# Side-chain substitutions in a minibinder against a streptococcal RES domain protein

The target is a RES domain-containing protein from Streptococcus.

Target sequence: MGDTQIPLYHCNHESVTSELMKGKLVISQHPNDDSWGGRGMYFWDNLGNARYWSKQKCGETKIVRCVVNFNFDDDILDLTDYYIESKFAKLLSLTGDFIKDKPIGKKIDYLCKNIGYKIVRFFGEYEQTPQTDLINDTNIPNKLTNKVKIIYCVKNNNLIISDFKEFEVKEL

Starting minibinder sequence: SFMTEEQAIEFAELQNDLGPKKKVRVMLILRKQKLPKSIQKKIGERVFADYPDLLEKFMKAVDEGIDNDEDFDELFGFD

In silico complex, binder last:
Amino acid sequence: MGDTQIPLYHCNHESVTSELMKGKLVISQHPNDDSWGGRGMYFWDNLGNARYWSKQKCGETKIVRCVVNFNFDDDILDLTDYYIESKFAKLLSLTGDFIKDKPIGKKIDYLCKNIGYKIVRFFGEYEQTPQTDLINDTNIPNKLTNKVKIIYCVKNNNLIISDFKEFEVKEL
Amino acid sequence: SFMTEEQAIEFAELQNDLGPKKKVRVMLILRKQKLPKSIQKKIGERVFADYPDLLEKFMKAVDEGIDNDEDFDELFGFD
Repeated sequence: MGDTQIPLYHCNHESVTSELMKGKLVISQHPNDDSWGGRGMYFWDNLGNARYWSKQKCGETKIVRCVVNFNFDDDILDLTDYYIESKFAKLLSLTGDFIKDKPIGKKIDYLCKNIGYKIVRFFGEYEQTPQTDLINDTNIPNKLTNKVKIIYCVKNNNLIISDFKEFEVKEL
Repeated sequence: SFMTEEQAIEFAELQNDLGPKKKVRVMLILRKQKLPKSIQKKIGERVFADYPDLLEKFMKAVDEGIDNDEDFDELFGFD
């Protein structure tokens, strides 16, 4: 059993969410993943972000929360940690001439495959996130943003997942 | 392109906080580079300073030209 347990939220069509409810991770490979964490199954870290972005998909979607279990020192490539990101950027610059011009998703896939990471965490930029009167208050400037999201990409089926719960996407 | 001696030292130091299994995986990446054996051995000595059994296996890999996943996994006993 790993030392880290985190509830994560996956939004997809029922064909995928029904498999996840049975404890099966559906590892996917899409061309757009090259601009993100590479090959894997993507999770939000909170229900609200999952619900908001479920409305951007065609057709009916559902949300599954599950607890993902992993060893923090061994299993996660944590690109939200500046020193970890900087370390692997330098490592690739020293050894990765054939990879240096590849999209970030290919670089992450390369690192995870070769070094043995099972899950990746990173910040995603979502400029289209609607402004709010709280964070985007034009009367009183602040240093907050709702346009950066924490995203997890699970790279393979070797992680322990449990505590499944399904949520419907309801119209307001 | 060839790694300089300064870059080789930096490459070794980037691994200081990695566990021994991850050190082995990173050093396989190094084995796939076209670097002089002496440079690879100097890096190995720094990386595996606390792991003499792994250092011995890495030195064998350099001397015997082992640079692929299957042979490396067999040498280090990874399943």

Binding has not been measured, and all structures and outcomes described here are computed predictions.

## The inward faces of helices 1 and 2

Step 1 puts serine in place of Ile29, a residue of binder helix 2 that rests against target Thr95 and Asn114. The resulting complex is likely looser than that of the parent sequence, meaning the best design so far. The variant cannot be placed reliably on the target. Serine is small and polar, and probably leaves bare the surface that isoleucine covers.

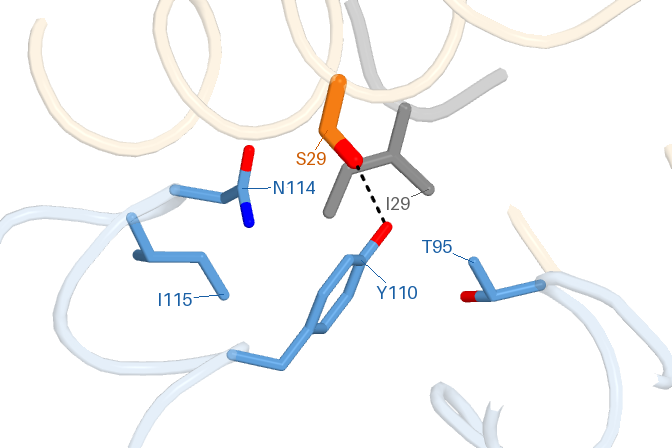
Serine in place of binder Ile29 near target Thr95 and Asn114, with the old side chain in gray, the new one in orange and target residues in blue. Throughout, dashed lines are the polar contacts of just the one model drawn; the description keeps to bonds found in a majority of the models.

Step 2 puts isoleucine in place of Leu14, which lies in binder helix 1 against target Lys87, Lys90 and Leu91. The modeled complex suggests that this substitution greatly tightens binding, and it is carried forward. Ile14 meets the same three residues. Either isomer can pack against a leucine and the hydrocarbon stems of lysines, so the contacts do not explain the gain.

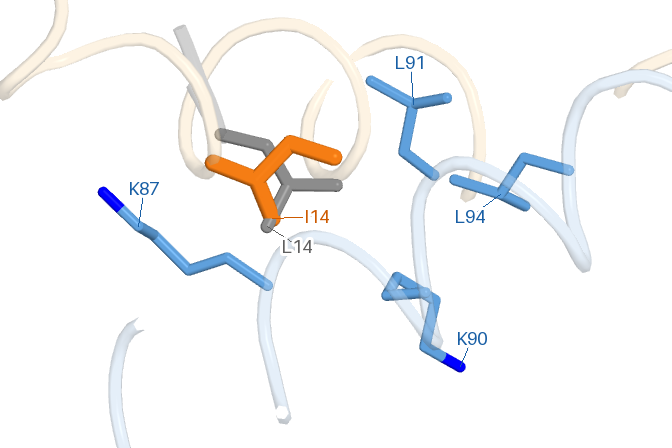
Isoleucine in place of binder Leu14, beside target Lys87, Lys90 and Leu91.

Step 3 tests leucine in place of Phe11, whose ring extends from binder helix 1 to target Leu94 and Thr95. The substitution is predicted to weaken binding, and Phe11 stays. Leu11 keeps Thr95 but loses Leu94, which suggests that the smaller side chain cannot span both.

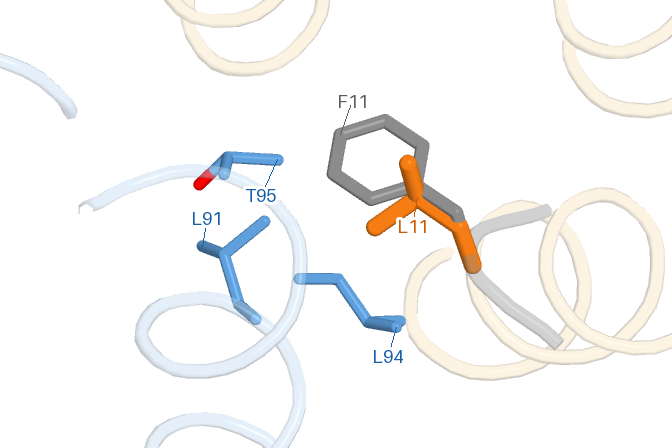
Leucine in place of binder Phe11, near target Leu94 and Thr95.

Step 4 introduces valine in place of Ile29, which in the current parent sequence touches target Thr95, Asn114 and Ile115. In this model, valine appears to leave the binder worse at binding the target, and it is dropped. Val29 reaches only Asn114. It shares isoleucine's branching and nonpolar character but is a carbon shorter, so reach probably matters here.

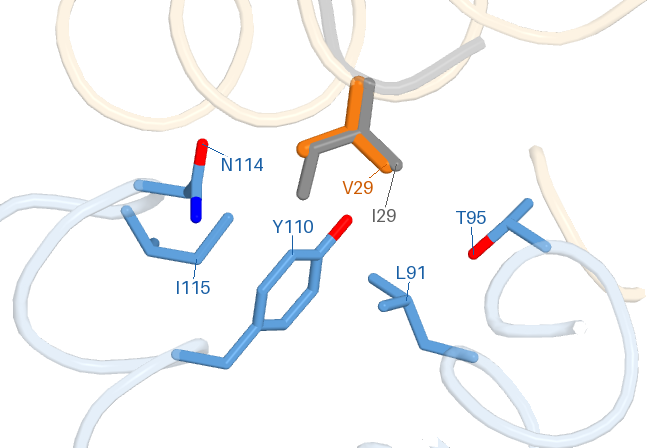
Valine in place of binder Ile29, among target Thr95, Asn114 and Ile115.

## The helices and their adjoining loops

Step 5 combines isoleucine in place of Leu18 with tryptophan in place of Ile29. Leu18, in the loop between the binder's first two helices, only grazes target Tyr117, while Ile29 meets target Thr95, Asn114 and Ile115. The variant's predicted grip is much looser than before, and neither substitution is kept. No dependable binding arrangement emerges. Tryptophan may be too bulky for the site, although its effect cannot be separated from that of the loop substitution.

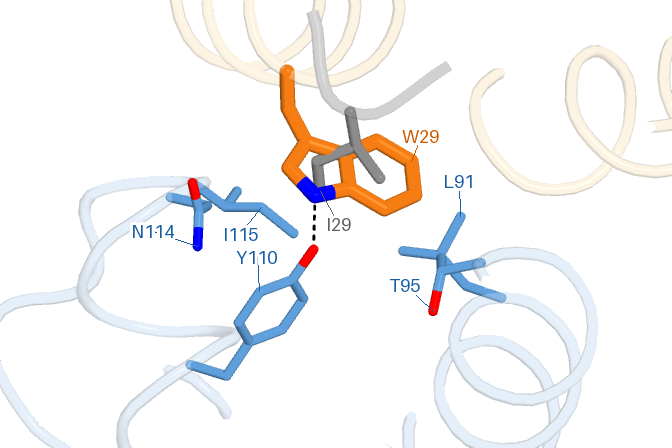
Tryptophan in place of binder Ile29, near target Thr95, Asn114 and Ile115.

Step 6 pairs leucine in place of Phe11 with tryptophan in place of Arg25. Phe11 covers target Leu94 and Thr95, and Arg25, in binder helix 2, lies along target Asn114 and Ile115. In terms of predicted binding, the pair makes the binder far inferior to the parent sequence, which stands. The variant's position on the target is uncertain. Leu11 alone is less damaging in step 3, so the rigid tryptophan ring probably adds a penalty where a flexible chain fits.

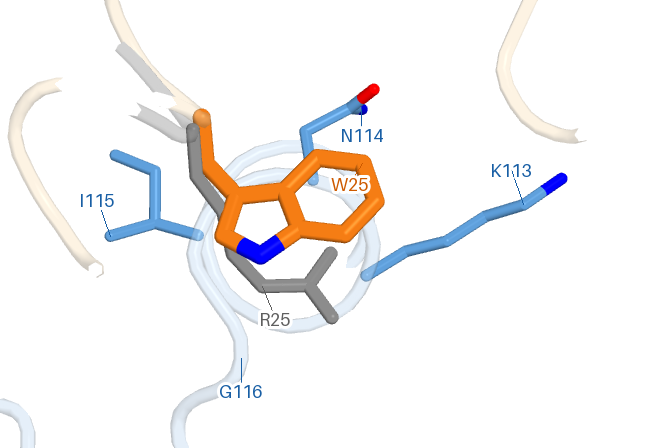
Tryptophan in place of binder Arg25, beside target Asn114 and Ile115.

Step 7 puts arginine in place of Glu10 and tryptophan in place of Ile14, both in binder helix 1. Glu10 forms a salt bridge with target Lys90, and Ile14 sits against target Lys87, Lys90 and Leu91. The complex is likely far looser than with the parent sequence, and both substitutions are discarded. The model finds no convincing way to dock the variant. Arginine brings a positive charge toward a lysine and tryptophan may crowd its neighbors, so either could be responsible.

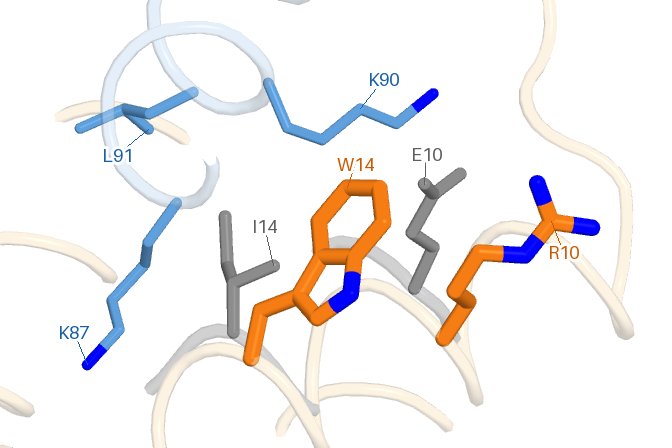
Tryptophan in place of binder Ile14 and arginine in place of binder Glu10, by target Lys87, Lys90 and Leu91.

Step 8 places isoleucine at two binder positions, replacing Gln7 of helix 1, which touches target Leu94, and Arg25, which touches target Asn114 and Ile115. The modeling suggests that the pair greatly loosens binding, so the parent sequence is retained. The complex is too uncertain for contacts to be assigned. Added hydrophobicity does not appear sufficient, even next to nonpolar target residues, and the shorter, branched side chains may lack the reach of the originals.

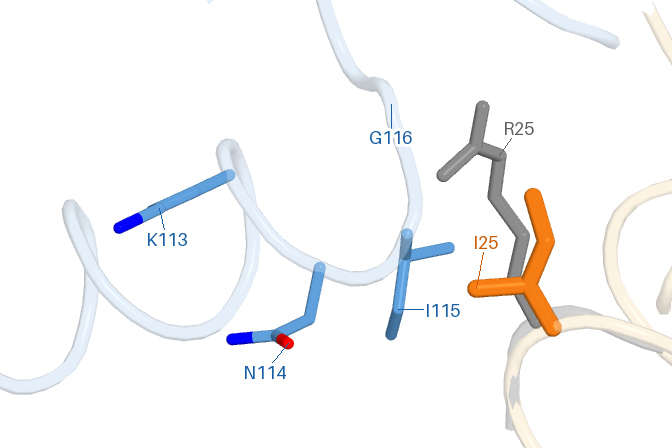
Isoleucine in place of binder Arg25, near target Asn114 and Ile115.

Step 9 brings aspartate in place of Arg25 and serine in place of Gln33. Arg25 rests on target Asn114 and Ile115, while Gln33, in the binder loop after helix 2, packs against target Thr95 and hydrogen-bonds to its backbone. The substitutions are predicted to weaken binding severely and are set aside. The variant has no well-defined placement. Both side chains become shorter, and aspartate is a poor partner for isoleucine, so lost packing is a plausible cause.

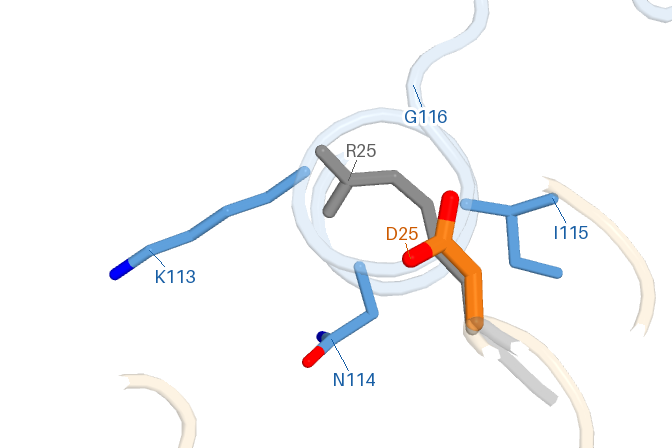
Aspartate in place of binder Arg25, near target Asn114 and Ile115.

Step 10 introduces proline in place of Gly19, a binder loop residue with no consistent target contact, and methionine in place of Gln33, the partner of target Thr95. In this model, the pair appears to leave the binder better at binding the target, and both enter the parent sequence. Pro19 brushes target Asp73 and Asp74, and Met33 keeps the Thr95 packing without the hydrogen bond. Binder Phe11 gains contact with target Leu91 as binder Val26 loses it. Proline may stiffen the loop and methionine may suit the threonine methyl group, but neither is tested alone.

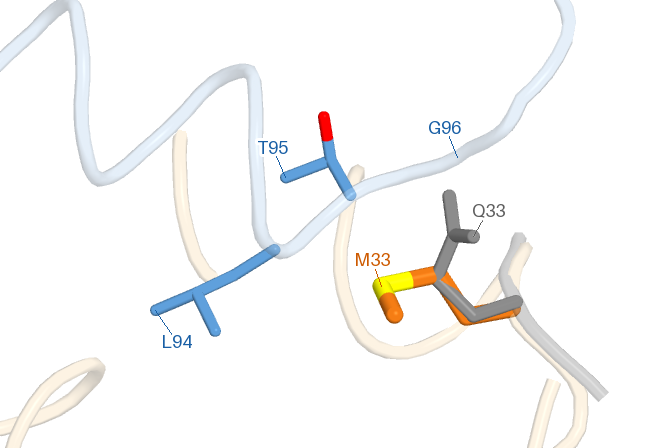
Methionine in place of binder Gln33, beside target Thr95.

## Helix 1 and the start of helix 2

Step 11 restores leucine in place of binder Ile14, which still contacts target Lys87, Lys90 and Leu91. The variant's modeled grip is no tighter or looser than before, and Ile14 remains. Leu14 touches the same residues. The large advantage of isoleucine in step 2 therefore seems to depend on the surrounding sequence, which now includes Pro19 and Met33.

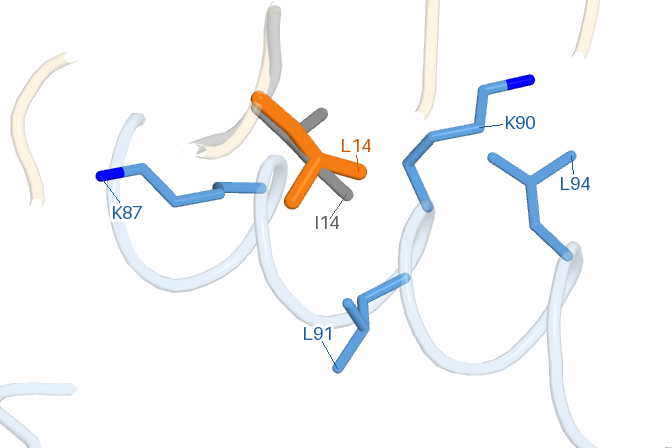
Leucine in place of binder Ile14, beside target Lys87, Lys90 and Leu91.

Step 12 combines aspartate in place of Ile9 with valine in place of Lys22. Ile9, in binder helix 1, makes no lasting target contact. Lys22, early in binder helix 2, packs against target Asp74, Ile115 and Tyr117 and hydrogen-bonds to the backbone of target Asp74, Ile115 and Gly116. In terms of binding, the pair presumably makes the binder superior to the parent sequence, and both are adopted.

Asp9 likewise stays clear of the target, while Val22 keeps only the Ile115 and Tyr117 packing. Contacts around target Lys87 also shift: binder Ile14 and Asn16 gain backbone hydrogen bonds to it, binder Leu18 packs against it, and binder Asp17 loses its salt bridge. A compact nonpolar residue at position 22 may let the neighboring loop settle more favorably, though Asp9 could contribute indirectly.

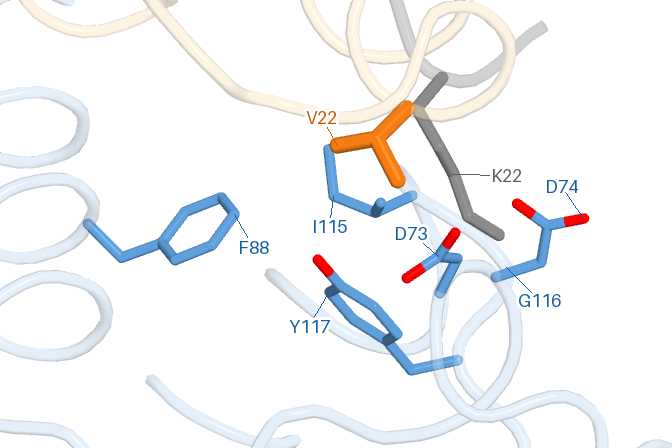
Valine in place of binder Lys22, near target Asp74, Ile115 and Tyr117.

## Helix 2 and its flanking loops

Step 13 tests lysine in place of binder Arg25, which now hydrogen-bonds to the backbone of target Asn114 and packs against target Ile115. The complex is likely no different in strength from that of the parent sequence, so Arg25 is kept. Lys25 preserves the packing but not the hydrogen bond. That bond seems dispensable when a long, flexible, positively charged side chain remains.

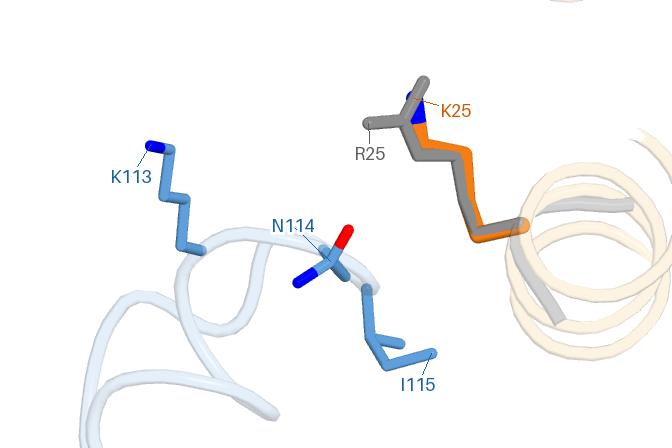
Lysine in place of binder Arg25, beside target Asn114 and Ile115.

Step 14 puts aspartate in place of Lys21 and leucine in place of Ile29, both in binder helix 2. Lys21 lies against target Asp74, and Ile29 against target Thr95 and Asn114. The modeled complex suggests that the pair loosens binding sharply, and neither is retained. Asp21 sits close to the like-charged Asp74, and Leu29 keeps only Asn114. Binder Ile14 and Leu18 also lose their packing on target Lys87, as does binder Val22 on target Ile115. Repulsion and altered shape may both unseat the binder, in unknown proportions.

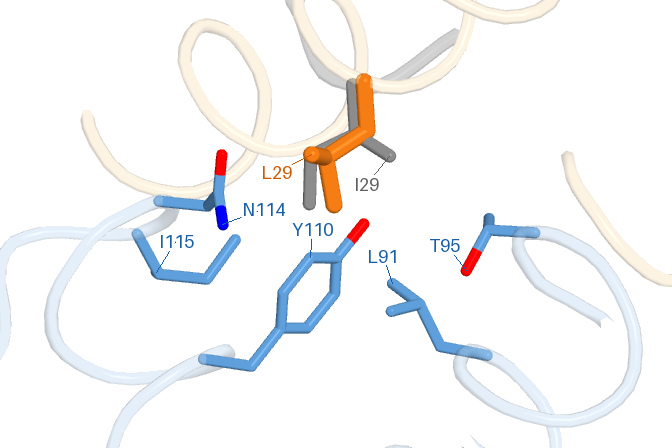
Leucine in place of binder Ile29, near target Thr95 and Asn114.

Step 15 pairs serine in place of Asn16 with leucine in place of Met33, both in binder loops. Asn16 has a backbone hydrogen bond to target Lys87, and Met33 rests on target Thr95. The pair is predicted to weaken binding and is not carried forward. Ser16 makes only glancing contact with Lys87, while Leu33 still meets Thr95. Serine may alter the loop geometry behind the hydrogen bond, but a poorer fit of leucine cannot be excluded.

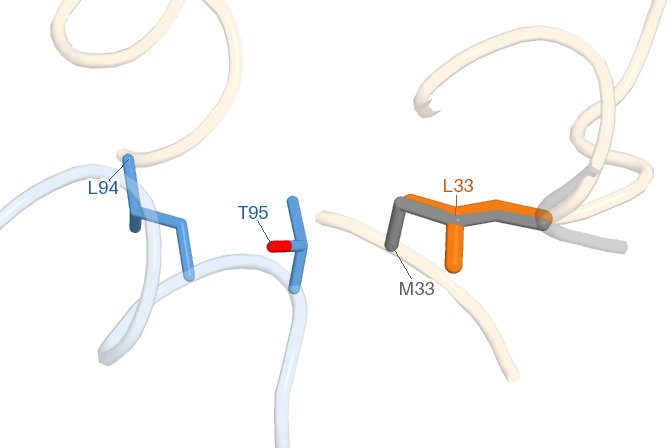
Leucine in place of binder Met33, beside target Thr95.

## The whole interface

The best design is the product of step 12, carrying Asp9, Ile14, Pro19, Val22 and Met33. Its interface is modeled with confidence, and it is predicted to bind far better than the starting design.

Final sequence: SFMTEEQADEFAEIQNDLPPKVKVRVMLILRKMKLPKSIQKKIGERVFADYPDLLEKFMKAVDEGIDNDEDFDELFGFD

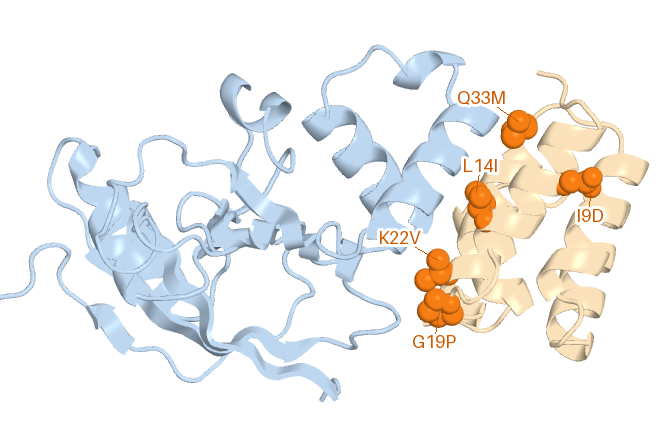
The final complex, with the target in pale blue, the binder in pale orange and side chains that differ from the start as orange spheres.

The predictions favor closely fitted nonpolar side chains over target Leu91, Leu94, Thr95 and Ile115. Single substitutions give the clearest evidence: binder position 11 prefers phenylalanine to leucine, and position 29 prefers isoleucine to valine or serine. Position 14 suits isoleucine, with leucine comparable in the later background. Val26 also rests on target Leu91 in the final model. Val22 against target Ile115 and Tyr117, Met33 against target Thr95 and Pro19 by target Asp73 are supported only as members of pairs.

Around this core, the models favor keeping binder Glu10 opposite target Lys90, binder Lys21 by target Asp74, and the backbone hydrogen bonds from binder Ile14 and Asn16 to target Lys87. Position 25 accepts arginine or lysine over target Ile115. The predictions argue against shrinking positions 11 or 29. With less certainty, because these substitutions come in pairs, they also disfavor tryptophan at positions 14, 25 or 29, short side chains at position 25, and like charges facing target Lys90 or Asp74.